# Mutations in a nanobody modelled against an archaeal Fido domain

The target was a Fido domain-containing protein from a Candidatus Woesearchaeota archaeon.

Target sequence: MFIEKDVINLNKLFSNGIIRNKGSLSFALSSIKNKGSLEQLSYLARAVITDHVFEDGNKRTAAVLIIAYFTEFEIGFDKERITKAVLDIAAKNITNIAKIRRMIKNVIR

Starting nanobody, numbered sequentially along the chain: EVQLVESGGGLVQAGGSLRLSCVASGIDAEKYLLAWYRQPPGNERDWVATIFRRMIMEADSVKGRFTVSRDNAKNTLYLQMNSLEPEDTATYYCWDANNKIWGQGTLVTVSS

Structure prediction before any mutation:
Amino acid sequence: MFIEKDVINLNKLFSNGIIRNKGSLSFALSSIKNKGSLEQLSYLARAVITDHVFEDGNKRTAAVLIIAYFTEFEIGFDKERITKAVLDIAAKNITNIAKIRRMIKNVIR
Amino acid sequence: EVQLVESGGGLVQAGGSLRLSCVASGIDAEKYLLAWYRQPPGNERDWVATIFRRMIMEADSVKGRFTVSRDNAKNTLYLQMNSLEPEDTATYYCWDANNKIWGQGTLVTVSS
């Protein structure tokens, strides 16, 4: 299960870990009841990609967050599909959780 | 107090191998995001590899040659470096993202 510090530390690989939108991140981490679920991951992905939680490095942070999630739960995935999903969510400004969840599921092998 | 201590650097011939160690104190290396960086002479620090929980990632320049691992019983991060090239010459640093702490570094010199 991820906590706020985990997400911040992943961003520090690419940027400075500075949060610009705490509300979306806090909601995804604290208010989604099914911890560690694909639903929670979808809210985290929306927060980072669409709601721009971080000052910089949001897309890269989201990609690595999804990788870390699937790796932790031993779920096989395609890295190129993760990159495409993150880029598509960002480019199309997707906010619908069910659509984000479907896009994330499509990276599973 | 958080402390990272690197060791295992030295002079090695091209094609050779070295194993670097980073002993962590005051943190739980199993739970924290830890990374290896390197600073070639006269250059900026470059990311080499990261370990976070079960996730392991390596820079493209070292993929297939370097392997990062962790020994939780010893609270130690390792970097196994194989097929070393002169371009791998650098000071290698262990980094803890959580506390923003660097180790002192260990020098690796790869001779041709």

All structures and binding outcomes described here were predicted by computation, and none was measured.

## R54K

The R54K variant showed essentially unchanged predicted binding to the target. In CDR2 of the binder, R54 had rested against target E72 and formed a salt bridge with E74. Lysine preserved both interactions, reached T71 and hydrogen-bonded to the E72 backbone. Either positive side chain appeared to suit this acidic patch, and the starting design remained the parent sequence.

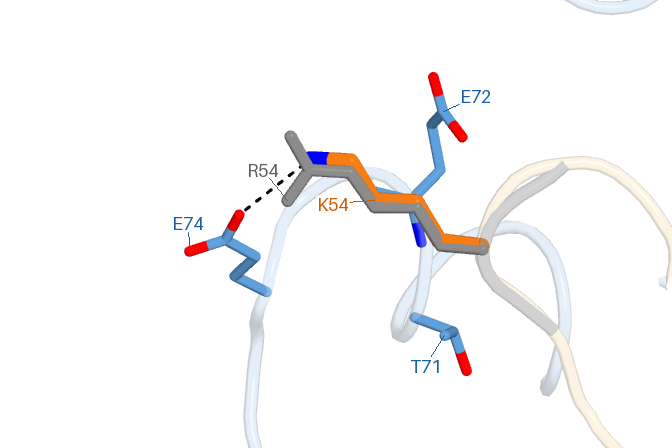
Close-up of R54K with target T71, E72 and E74, showing the old side chain in gray, the new one in orange and the target's residues in blue. These views use one predicted model apiece and draw its polar contacts as dashes; a bond that most other predictions lack is treated as absent in the text.

## A97K

A97K in the binder was expected to lower affinity for the target. A97, in CDR3, had lain against target N9, with its own backbone hydrogen-bonded to K12. Lysine left N9 and ran alongside K12, bonding to that residue's backbone. Despite some new contacts elsewhere, binder L33, T50 and R53 lost their contacts with target L10, L13 and M1, respectively. The longer chain may have shifted the binder, and it was not retained.

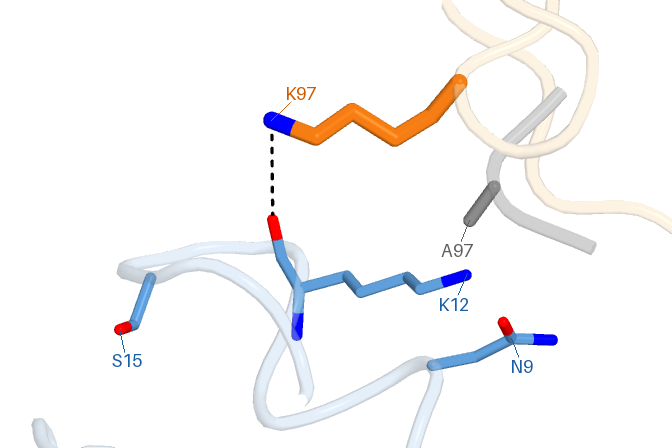
A97K shown with target N9, K12 and S15.

## A97N

The predicted binding outcome for A97N, relative to the parent sequence, was a large loss. No reliable bound arrangement emerged, so the contacts of asparagine could not be assigned. As a modest, uncharged side chain also fared poorly, the space beside target N9 probably favored something as small as alanine, which was kept.

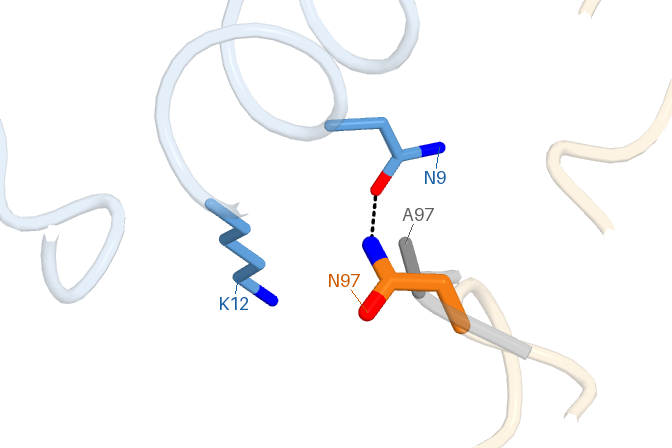
A97N shown with target N9 and K12.

## L33F

The L33F variant showed greatly reduced predicted binding. Binder L33, in CDR1, had nestled against N9, L10 and L13 on a target helix, whereas the phenylalanine variant could not be placed with confidence. Both side chains are hydrophobic, which suggested that the larger, rigid ring was a poor fit. Leucine stayed.

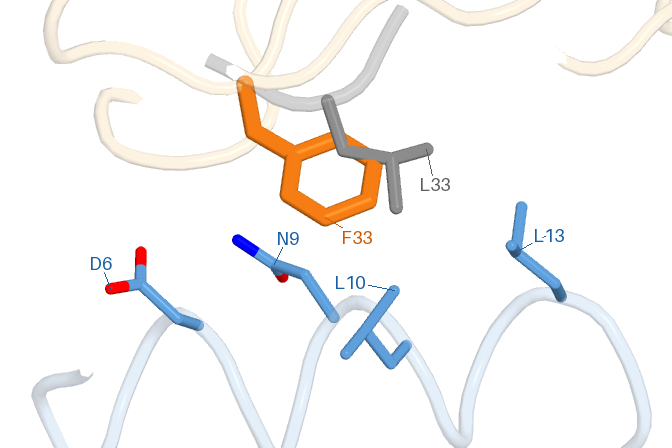
L33F shown with target D6, N9, L10 and L13.

## K100D

K100D in the binder was expected to raise affinity. K100, in CDR3, had lain against target K12, bringing like charges together. Aspartate only grazed K12, while binder M55 gained contact with target T71. No salt bridge formed, so relief of repulsion was a likelier explanation than a new attraction. This variant became the parent sequence.

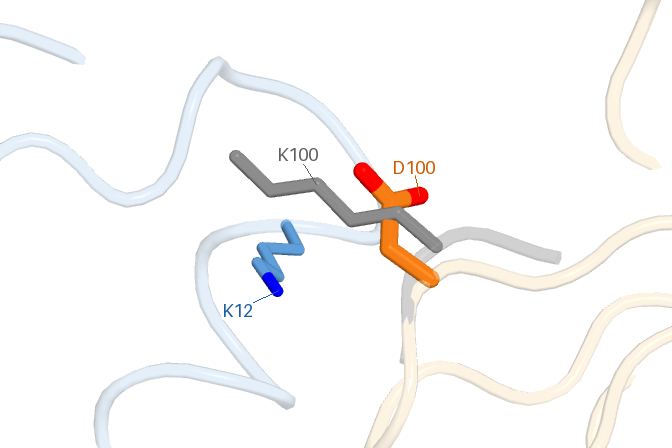
K100D shown with target K12.

## M57L

For M57L, the computed binding outcome against the updated parent sequence was a gain. Methionine at this CDR2 position had touched target V64, and leucine met both V64 and I67. A compact, branched side chain plausibly fitted this hydrophobic helical surface better than the flexible methionine. M57L was carried forward with K100D.

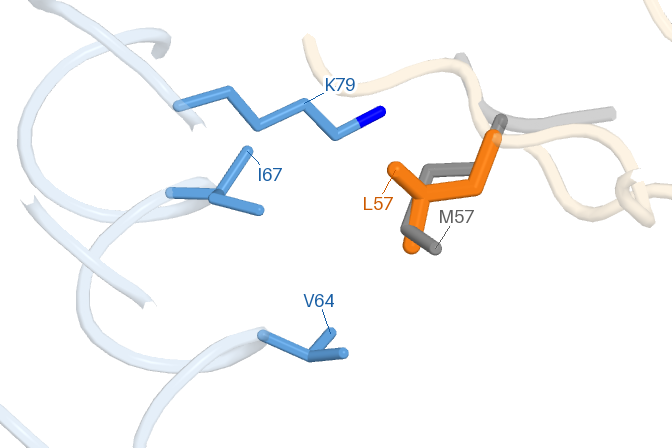
M57L shown with target V64, I67 and K79.

## T50V + R54F + D100Y

The T50V + R54F + D100Y variant showed much weaker predicted binding. In the binder's CDR2, V50 maintained threonine's contact with target L13, while F54 lay against T71 and E72 and gave up the salt bridge to E74. Y100 leaned on target K12, which aspartate had hardly reached, and binder R53 gained a salt bridge with E72. Losing the E74 pairing was a plausible cost, but no single mutation could be held responsible, and none was kept.

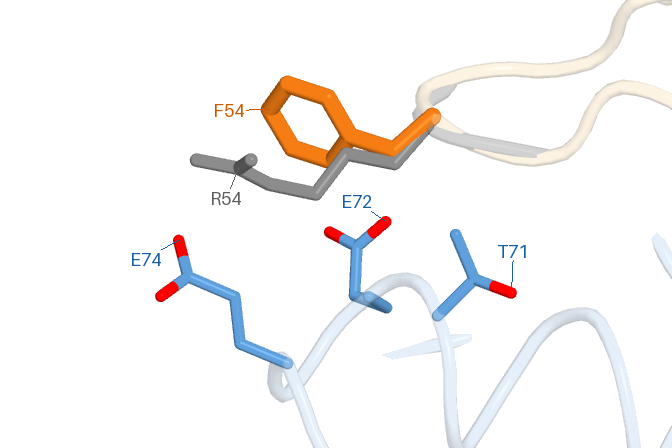
R54F shown with target T71, E72 and E74.

## A97E

A97E in the binder was expected to lower affinity sharply. Alanine had sat against target N9, but glutamate yielded no trustworthy model of the complex. Positive, neutral and negative replacements had now all fared worse, pointing to limited room more than to a charge preference. The parent sequence was unchanged.

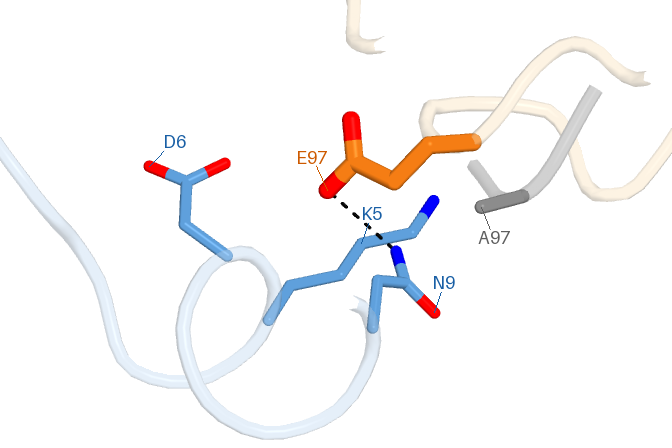
A97E shown with target K5, D6 and N9.

## R53F + L57F + A97K

The predicted binding outcome for R53F + L57F + A97K, compared with the parent sequence, was a large loss, and the binder's position was left uncertain. R53F removed a CDR2 arginine that had hydrogen-bonded to the target's M1 backbone, touched F2 and paired with D6. L57F put a ring where leucine had met target V64 and I67, and A97K, already unfavorable alone, replaced the alanine beside N9. Their contributions could not be separated, and all were discarded.

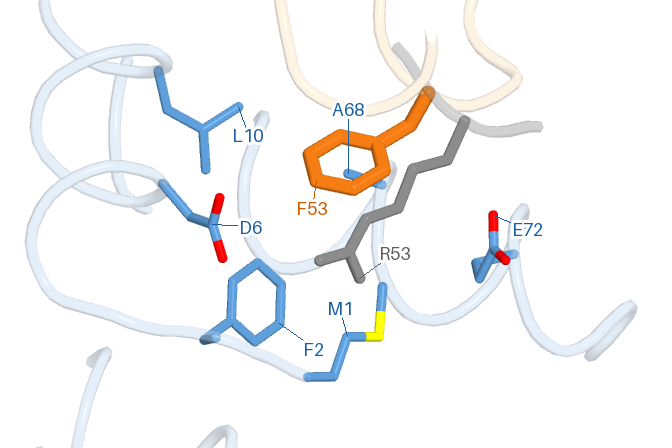
R53F shown with target M1, F2, D6, L10, A68 and E72.

## A35M

The A35M variant showed reduced predicted binding. In CDR1, methionine made firm contact with target L13, which alanine had only brushed, and binder F52 gained contacts with target N9, L10 and A68. However, binder L33 lost L10, framework Y37 lost its hydrogen bond to the L13 backbone, and framework W47 parted from target F14. The extra bulk seemed to rearrange the interface more than fill a gap, and alanine was retained.

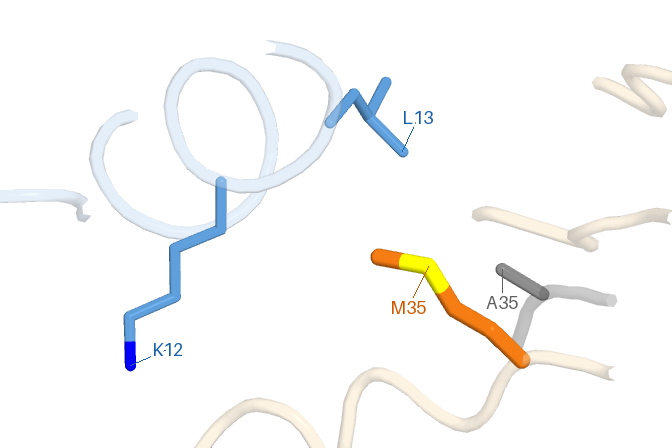
A35M shown with target K12 and L13.

## F52H + R54K + M55L

Together, F52H + R54K + M55L in the binder's CDR2 were expected to lower affinity substantially. H52 scarcely reached target D6, against which phenylalanine had rested. L55 kept methionine's contacts with target I67 and A68 but not those with V64 and T71. K54 preserved the E74 salt bridge, and binder R53 gained one with E72. R54K alone had been tolerated, so suspicion fell on the smaller, more polar histidine, on L55 or on the combination. The variant was set aside.

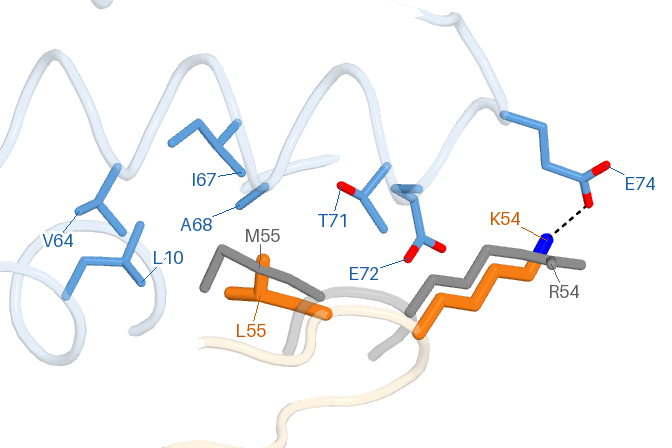
M55L and R54K shown with target L10, V64, I67, A68, T71, E72 and E74.

## R54K + M55F + D100S

Measured against the parent sequence, the computed binding outcome for R54K + M55F + D100S was a wash. Binder K54 again paired with target E74, F55 covered V64, I67 and A68 but not T71, and S100 hydrogen-bonded to K12. Binder R53 gained a salt bridge with E72, while L57 lost contact with V64 and I67. The mutations may each have been tolerated or may have offset one another, and the parent sequence stood.

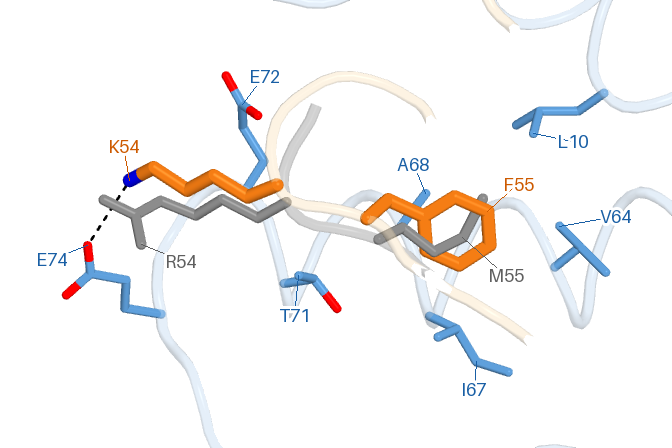
M55F and R54K shown with target L10, V64, I67, A68, T71, E72 and E74.

## R53N

The R53N variant showed reduced predicted binding. Asparagine lost the arginine's salt bridge with target D6, its hydrogen bond to the M1 backbone and its contact with F2, and made only a glancing approach to E72. The site appeared to need the reach and charge of arginine, which was kept.

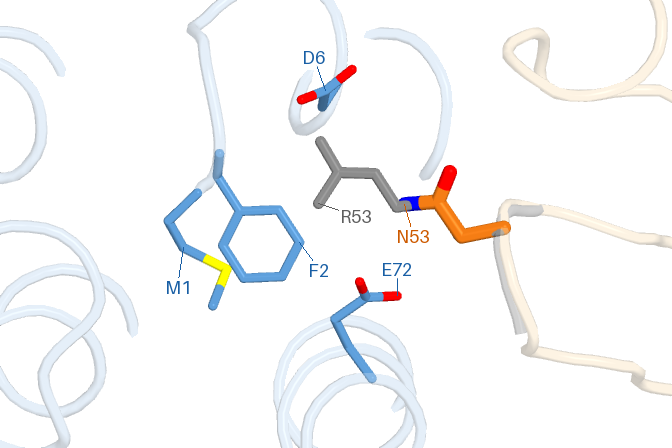
R53N shown with target M1, F2, D6 and E72.

## L57F

L57F in the binder was expected to lower affinity greatly. The ring still touched target V64 but exchanged I67 for L13. Binder F52 gained contact with target L10, while Y37 and W47 lost their hold on L13 and F14. Since leucine had outperformed both methionine and phenylalanine, shape probably mattered more here than hydrophobic bulk. L57 was retained.

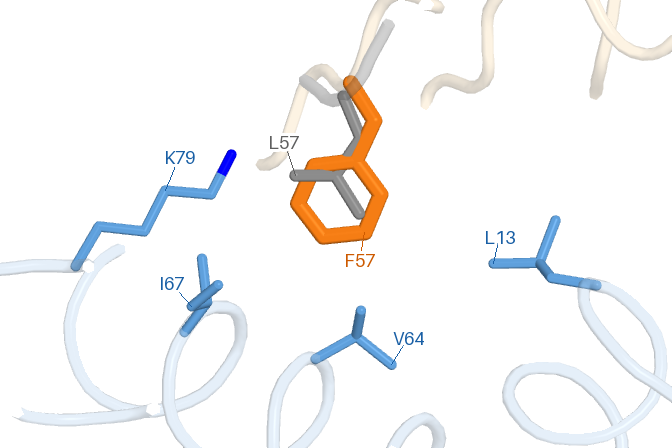
L57F shown with target L13, V64, I67 and K79.

## D100Q

The predicted binding outcome for D100Q, relative to the parent sequence, was neither a gain nor a loss. Glutamine lay against target K12 more closely than aspartate had, and binder F52 and N98 gained contacts with target A68 and K5. Binder Y37, W47 and L57 lost their contacts with L13, F14 and I67, so such losses were not always costly. The tolerance of a neutral residue supported the inference that removing lysine had been the main benefit of K100D. Aspartate remained in place.

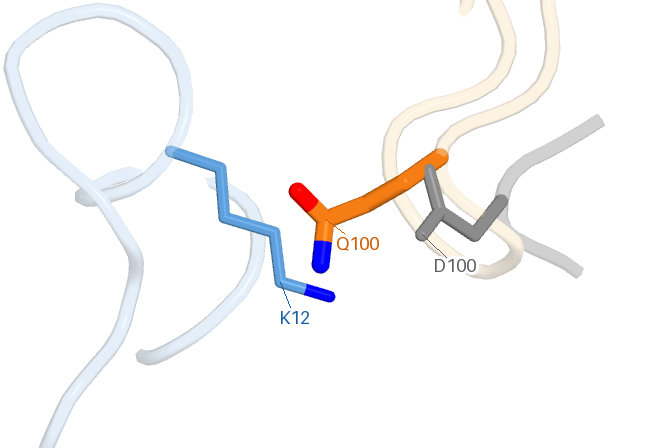
D100Q shown with target K12.

## F52W + M55L + I56E

The F52W + M55L + I56E variant showed improved predicted binding. In the parent sequence, binder F52 had rested only on target D6, whereas tryptophan spanned F2, D6, L10 and A68. L55 retained only A68 from methionine's broader footprint, and L57 lost I67. Neither isoleucine nor glutamate at binder position 56 made a stable contact with the target. The broad indole ring offered the most visible explanation, although no variant isolated its effect. All three mutations entered the parent sequence.

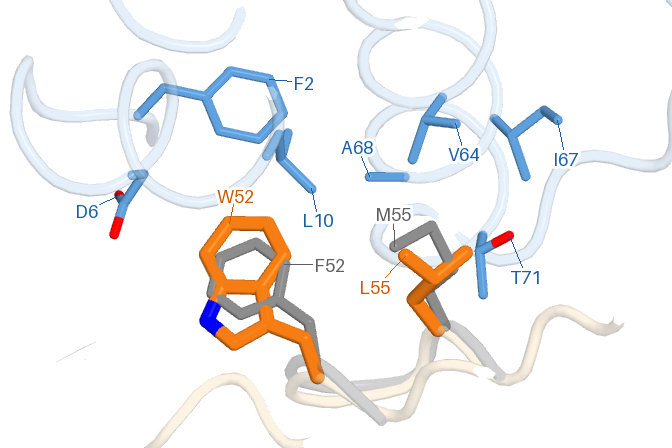
M55L and F52W shown with target F2, D6, L10, V64, I67, A68 and T71.

## W95Y

W95Y in the binder was expected to leave affinity about the same. Tryptophan in CDR3 had lain against target K12 and L13, while tyrosine only skimmed K12. The contacts did not explain why this smaller footprint carried no clear penalty. The parent sequence kept W95.

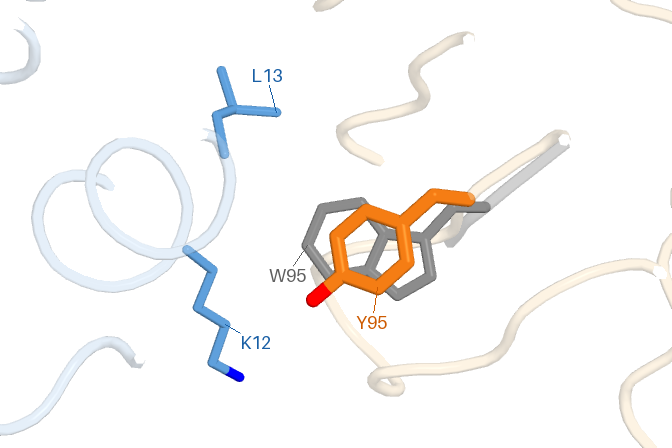
W95Y shown with target K12 and L13.

## The resulting design

The best design carried F52W + M55L + I56E + M57L + K100D. It had a confidently modelled interface and was predicted to bind far better than the starting nanobody.

Final sequence: EVQLVESGGGLVQAGGSLRLSCVASGIDAEKYLLAWYRQPPGNERDWVATIWRRLELEADSVKGRFTVSRDNAKNTLYLQMNSLEPEDTATYYCWDANNDIWGQGTLVTVSS

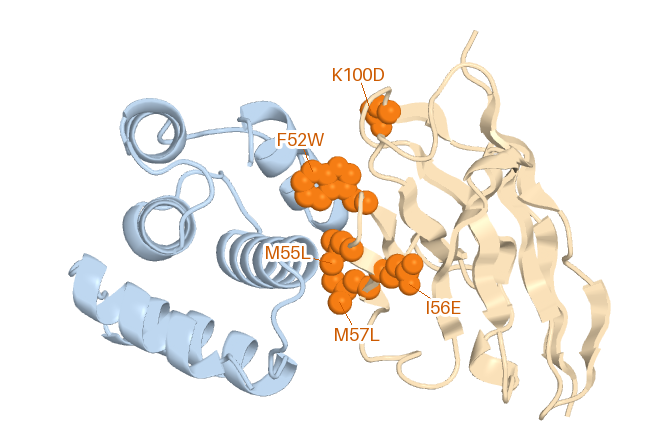
The whole final complex, with the target in pale blue, the binder in pale orange and side chains that differ from the start as orange spheres.

## What the predictions favored at this target

The modelled interface centered on the target's helical surfaces from D6 to F14 and from V64 to E72. The predictions favored closely fitting hydrophobic side chains on the binder: leucine at 33 against N9, L10 and L13, and leucine at 57 against V64. The best design also placed tryptophan at 52, bridging both surfaces, and leucine at 55 against A68, although these were favored only as a group with E56. Binder T50, Y37 and W47 completed the contact around target L13 and F14, and N98 hydrogen-bonded to N9.

Charge preferences followed the local surface. The models favored arginine at binder position 53 for target D6 and the M1 backbone, and accepted arginine or lysine at 54 for E74. Beside target K12, they preferred aspartate or glutamine to lysine at binder position 100 and tolerated either tryptophan or tyrosine at 95.

The predictions argued against enlarging the binder's alanines at 35 and 97, placing phenylalanine at 33 or 57, or replacing R53 with a short, neutral residue. At these positions, a side chain's fit appeared to matter more than how much of the target it could reach.